# Substitutions in a minibinder against 2-C-methyl-D-erythritol 2,4-cyclodiphosphate synthase

Target, 2-C-methyl-D-erythritol 2,4-cyclodiphosphate synthase: MAKEVRIGHSFDAHRFRRGRKLILGGVEIPHDKGLAGHSDADAVLHALINAILGAMAEGDIGTHFPDSDPAYKNIASTELLKKVLQIAARKGFKLVNVDVTLVTQQPKLSPHYLGMRKSVAKLCRVAENRISIKAATTEKLGWTGTGKGMAANALVLLSR

Starting minibinder: NSENLSPGEKAARARRIRELLEEILQLWKIMAVNFLAIGDEEEGLTDAERAEHQAAFDEADRRVSAKAQEILDLLN

Structure prediction before any mutation:
Amino acid sequence: MAKEVRIGHSFDAHRFRRGRKLILGGVEIPHDKGLAGHSDADAVLHALINAILGAMAEGDIGTHFPDSDPAYKNIASTELLKKVLQIAARKGFKLVNVDVTLVTQQPKLSPHYLGMRKSVAKLCRVAENRISIKAATTEKLGWTGTGKGMAANALVLLSR
Amino acid sequence: NSENLSPGEKAARARRIRELLEEILQLWKIMAVNFLAIGDEEEGLTDAERAEHQAAFDEADRRVSAKAQEILDLLN
Repeated sequence: MAKEVRIGHSFDAHRFRRGRKLILGGVEIPHDKGLAGHSDADAVLHALINAILGAMAEGDIGTHFPDSDPAYKNIASTELLKKVLQIAARKGFKLVNVDVTLVTQQPKLSPHYLGMRKSVAKLCRVAENRISIKAATTEKLGWTGTGKGMAANALVLLSR
Repeated sequence: NSENLSPGEKAARARRIRELLEEILQLWKIMAVNFLAIGDEEEGLTDAERAEHQAAFDEADRRVSAKAQEILDLLN
């Protein structure tokens, strides 16, 4: 039987904020600023969650985990990912491939690619070769890349 | 009929998918630039300038969606 294939994608961006840890893909990255946001502001996991939900046509993170619901106050992004993966599993979907690109000028992320990849693969319970995480700058586009923030972009492929 | 592709046709499909992914990467850069510009309160953007950034973001986002659908069509 032919498998059903779904694709989802998401964009998530945050400004830097002093006094916060920088958490990406469940991994703390050394930097003098973290990302602003309500949760641990893990832009990698937020983009991944939204891409998975989009591939299933299940809305977005806010639909499933509204800020107004005290059940989700201060919940870690890793726990939100686990819940979304449980929804996917109940619908019969398997995660085939994940491609995450971080767009930022700082910090240098290449020393951390393997750690983030390992962390996300473990969270998703897939082989590491199903997960790609890398960074790029916007040097040609003329916005500052001044360290004001970063974006995380995810593209996922599901099958059932 | 992707099940009937020759090795050469499968290679061409893979090349097209890689091209689409690179195009999506460039669009994501455009989205990031415009999103961060809108949120930069210190820049003193006019309402018109903010609307231009929003329009550029929305156009890039729409093009990402179209290219993601192209990838899906190639895989199904």

All structures and binding outcomes here were computed predictions, not measurements.

## 1. V33L

V33, in the binder's first helix, rested against target T138 and L141. For the V33L variant, predicted binding deteriorated sharply. No reliable pose emerged, which suggested that this spot suited compact valine and had little room for leucine's longer reach. The starting design remained the incumbent.

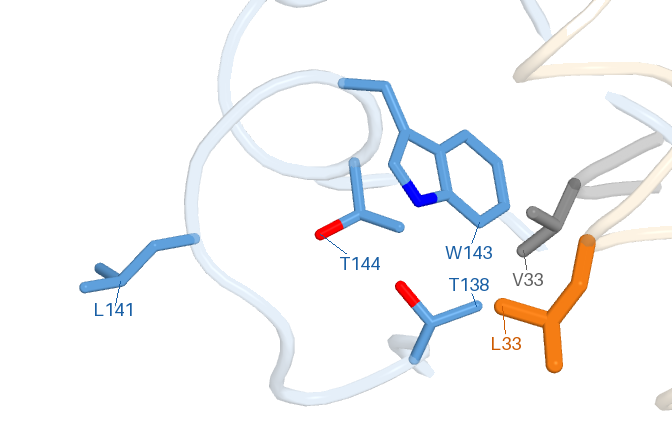
V33L is shown with the old side chain in gray, the new one in orange, and target T138, L141, W143 and T144 in blue. Each close-up shows one of several predicted models, with close polar atoms joined by dashes; only those that persist from model to model count as bonds in the text.

## 2. L72Y

L72, in the binder's second helix, lay across target strand residues V5, R6 and I7. Modelled in complex with the target, the L72Y variant seemed no different as a binder. Tyrosine kept R6 and I7 but lost V5, while binder N76 hydrogen-bonded to the V5 backbone and binder A68 met target H9. These shifts may have cancelled out, and leucine was retained.

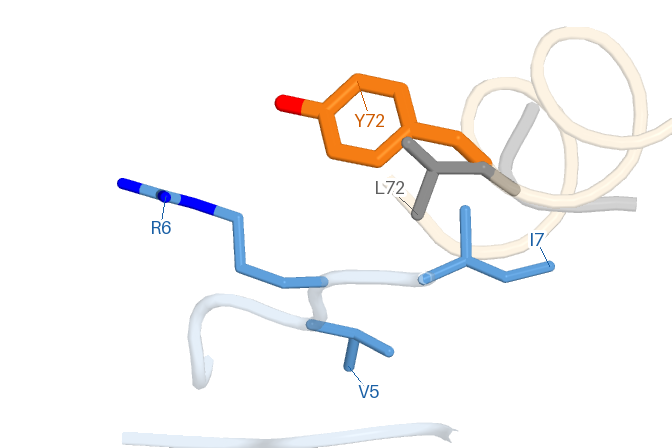
L72Y is shown beside target V5, R6 and I7.

## 3. V64I

Binder V64, also in the second helix, contacted target H9. The V64I variant's computed affinity was lower than the incumbent's. Isoleucine still touched H9, and binder L75 and N76 gained contacts with target V5, so the contacts did not explain the decline. Valine stayed.

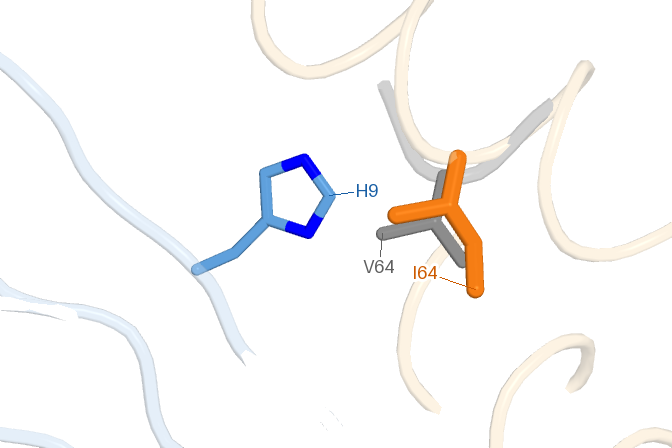
V64I is shown next to target H9.

## 4. D40E

D40, in a binder loop, formed a salt bridge with target K148. The D40E variant was predicted to bind more strongly than the incumbent and replaced it. In this model glutamate only grazed target R15 and the bridge was gone, leaving the gain unexplained by contacts. Carrying the same charge one methylene farther out may have suited this basic patch.

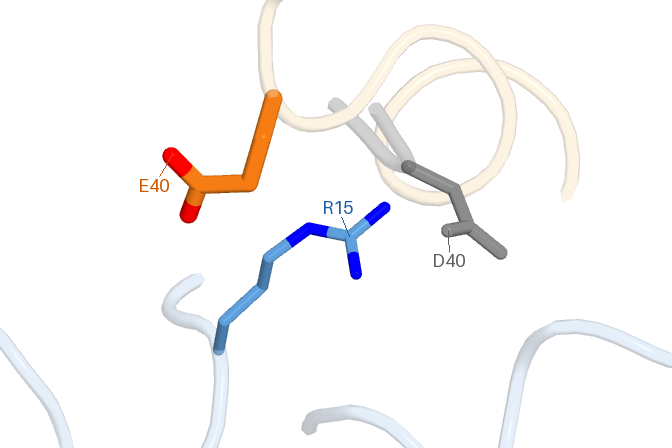
D40E is shown near target R15, with the old binder laid onto the new pose.

## 5. E43L

Binder loop residue E43 had no consistent contact with the target. Next to the incumbent, the E43L variant was expected to bind worse. Leucine reached target W143, but that hydrophobic contact may not have repaid the loss of a polar side chain in the loop. The substitution was dropped.

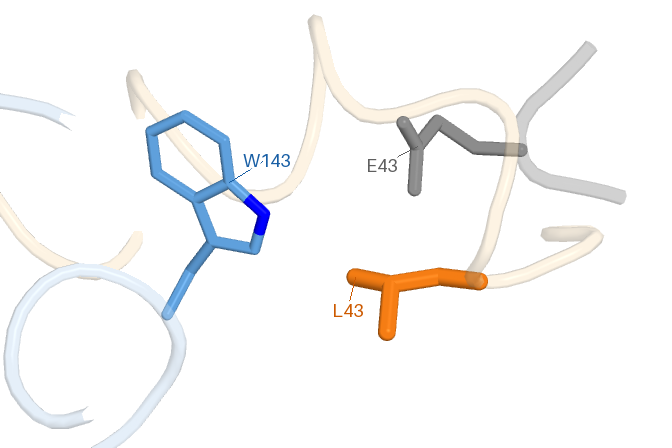
E43L is shown near target W143, with the old binder laid onto the new pose.

## 6. A32F and E40D

Binder A32, in the first helix, sat against target F11 and V103, while binder E40 brushed target R15. With A32F and E40D together, the computed interface was far poorer than the incumbent's. The binder could not be placed with confidence. Phenylalanine plausibly overfilled an alanine-sized space, but E40D also undid an earlier gain, and their shares were not separated. Neither was kept.

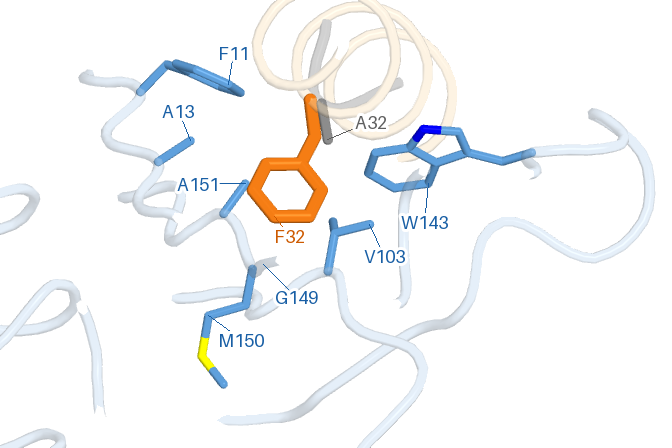
A32F is shown among target F11, A13, V103 and A151, with the variant laid onto the earlier design's pose.

## 7. A32E and V33I

In the incumbent, A32 touched target F11 and V103, and its neighbour V33 touched target T138. For the variant with A32E and V33I, predicted binding deteriorated greatly. The model gave no dependable pose. Burying a carboxylate among hydrophobic groups, enlarging residue 33, or both could have been responsible. The incumbent stood.

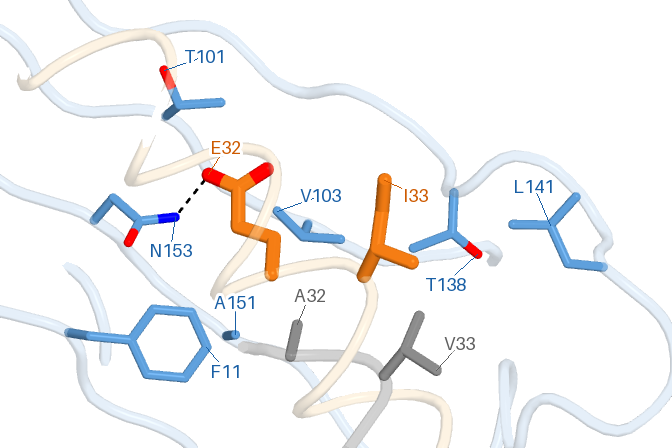
A32E and V33I are shown with target F11, V103, T138 and L141.

## 8. L36N

Binder L36, late in the first helix, lay against target G149 and made a backbone hydrogen bond with target R15. Modelled with the target, the L36N variant appeared to be a much weaker binder. Its placement was uncertain. Asparagine is close to leucine in size, so lost hydrophobic character seemed the likelier cause. Leucine was retained.

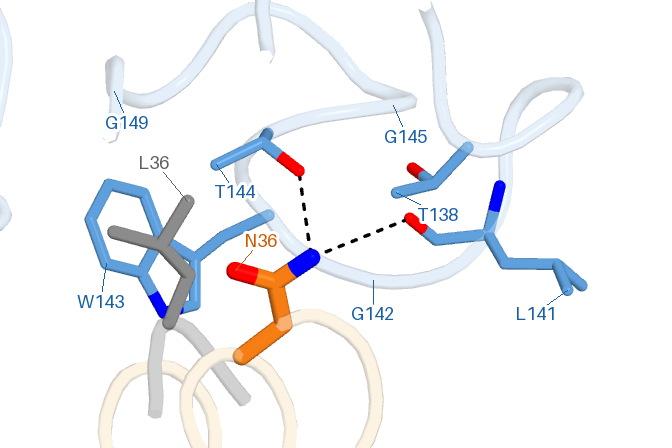
L36N is shown with target L141, W143, G145 and G149.

## 9. I24M and F35W

In the binder's first helix, I24 only skimmed target L155, while F35 contacted target F11 and A13. With I24M and F35W, computed affinity was higher than the incumbent's, and both were carried forward. Methionine still only skimmed L155. Tryptophan kept both contacts and added target H14 and R15, although binder W28 lost target A154 and L155. The broader ring offered a plausible explanation, but neither substitution was tested alone.

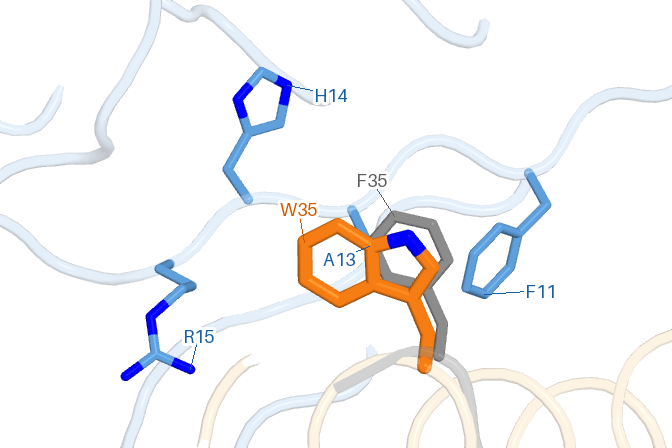
F35W is shown against target F11, A13, H14 and R15.

## 10. W35E

Binder W35 spanned target F11, A13, H14 and R15. The W35E variant was predicted to bind less strongly than the incumbent. Glutamate held only F11 and formed no salt bridge with R15, suggesting that covering this strand mattered more than offering it a charge. Tryptophan stayed.

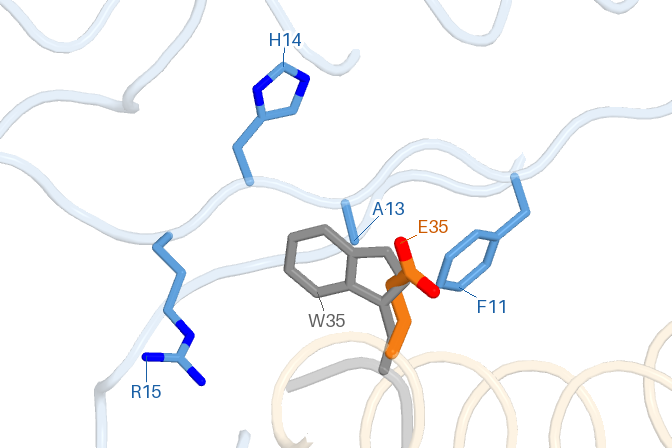
W35E is shown against target F11, A13, H14 and R15.

## 11. M31Q and L36H

In the incumbent's first helix, M31 touched target F11, and L36 lay along target G145, T146 and G149. Next to that design, the variant with M31Q and L36H was expected to bind worse. Glutamine kept F11, while histidine merely grazed target W143. Among other shifts, binder W35 exchanged target H14 and R15 for W143. Either polar replacement could have disturbed the hydrophobic packing, and neither was kept.

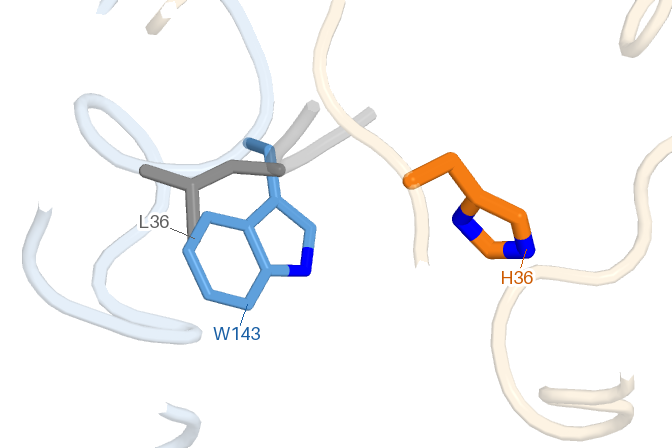
L36H is shown near target W143, with the old binder laid onto the new pose.

## 12. L21K

Binder L21, in the first helix, made only marginal contact with target L155. The computed interface for L21K was better than the incumbent's, and this design took its place. Lysine formed a salt bridge with target D99 and rested on L155, probably making use of both its charged tip and its hydrocarbon stem. Binder M24 also settled against L155, and binder A68 against target I7.

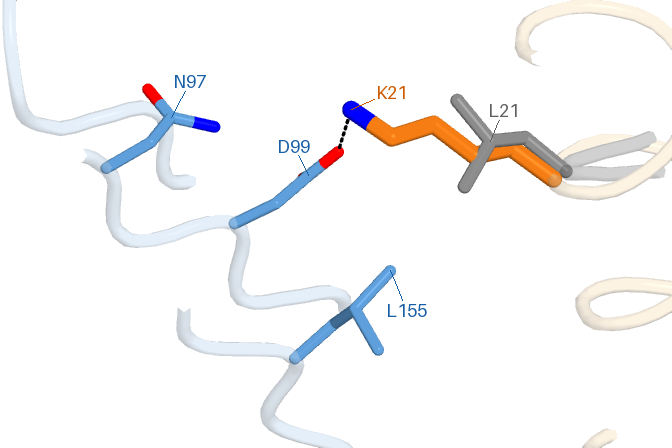
L21K is shown with target N97, D99 and L155.

## 13. E43Q and N76E

Binder loop residues E43 and N76 lightly touched target K148 and V5, respectively. For the variant with E43Q and N76E, predicted binding persisted essentially unchanged. Glutamine met target T144, and the terminal glutamate still hardly reached V5. Set beside E43L, this hinted that polarity mattered more than charge at position 43, though the designs differed elsewhere too. Neither substitution was adopted.

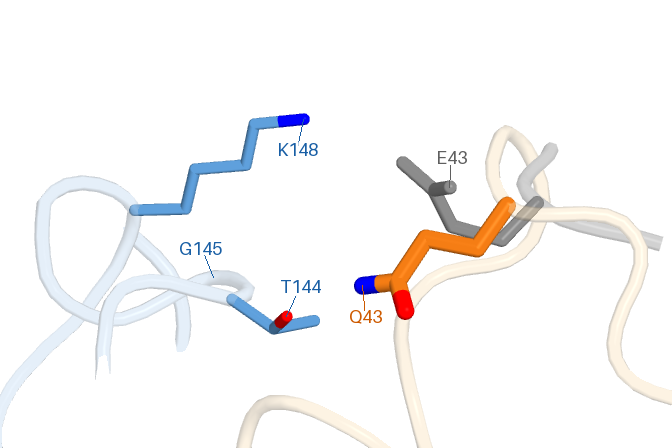
E43Q is shown with target T144, G145 and K148.

## 14. K21A and E40F

Binder K21 paired with target D99 and touched L155, while binder E40 now formed salt bridges with target R15 and K148. Modelled in the complex, the variant with K21A and E40F seemed a far weaker binder. No trustworthy pose was found. Removing both charged anchors was the likely cause, although their separate costs remained unknown. The incumbent stood.

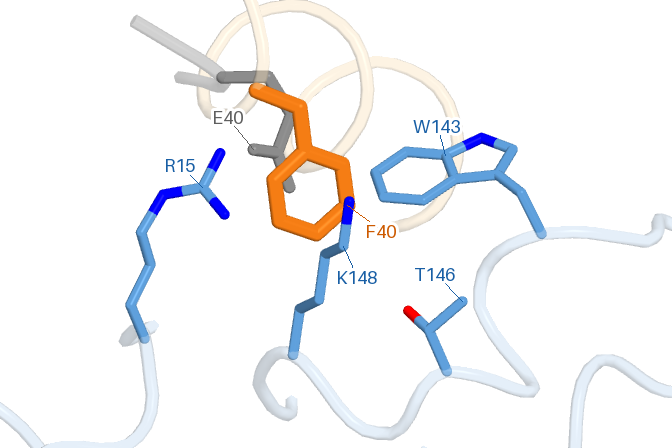
E40F is shown near target R15, W143, T146 and K148, with the variant laid onto the earlier design's pose.

## 15. A37L

Binder A37, near the end of the first helix, scarcely reached target R15. The A37L variant's computed affinity was about the same as the incumbent's. Leucine found no lasting partner, probably because it pointed away from the interface, and binder A68 lost target I7. Alanine was retained.

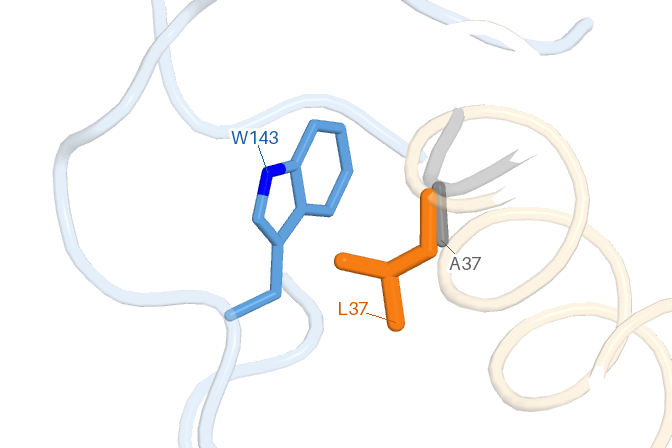
A37L is shown with target W143.

## 16. E3L

E3, in the binder's N-terminal loop, brushed target M1. The E3L variant was predicted to bind about as strongly as the incumbent. Leucine made no persistent contact, and binder K29 lost target T138. Position 3 appeared peripheral, and the substitution was not carried forward.

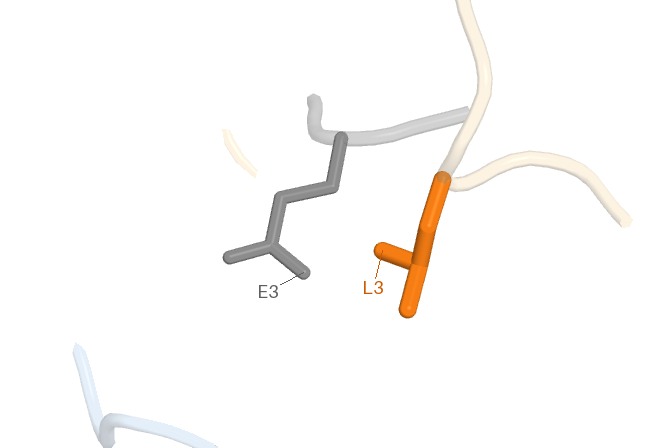
E3L is shown with the old binder laid onto the new pose and no target residue close enough to draw.

## The final design and what the predictions favored

Design 12 was the best overall. It carried L21K, I24M, F35W and D40E, had a confidently modelled interface, and was predicted to bind far better than the start.

Final sequence: NSENLSPGEKAARARRIRELKEEMLQLWKIMAVNWLAIGEEEEGLTDAERAEHQAAFDEADRRVSAKAQEILDLLN

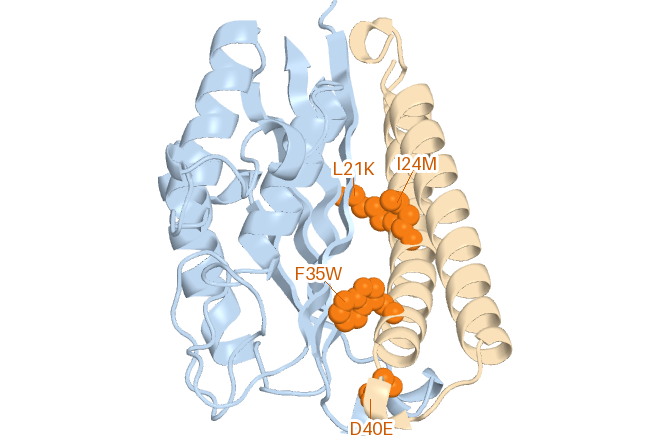
The final complex is shown with the target in pale blue, the binder in pale orange, and side chains that differ from the start as orange spheres.

The predictions favored a hydrophobic face on the binder's first helix, flanked by charges: lysine at 21 for target D99, and glutamate at 40 for target R15 and K148. Between them, the preferred residues were a small alanine at 32 against target V103, a compact valine at 33 against T138 and L141, a large aromatic at 35 over F11 and A13 to R15, and leucine at 36 beside G149. Binder M24, W28, K29 and M31 completed this face, though none was varied alone.

The second helix supplied mostly nonpolar packing, with binder F57 on target F11, V64 and a hydrogen-bonding S65 on target H9, and A68, I71, L72 and L75 around target V5, I7 and L157. Valine was preferred to isoleucine at 64, while changes at binder positions 3, 37 and 72 made little predicted difference.

The predictions disfavored leucine at 33 or 43, glutamate at 35 and asparagine at 36. On the weaker evidence of paired substitutions, they also argued against bulk or charge at 32, and against removing the charges at 21 and 40 together.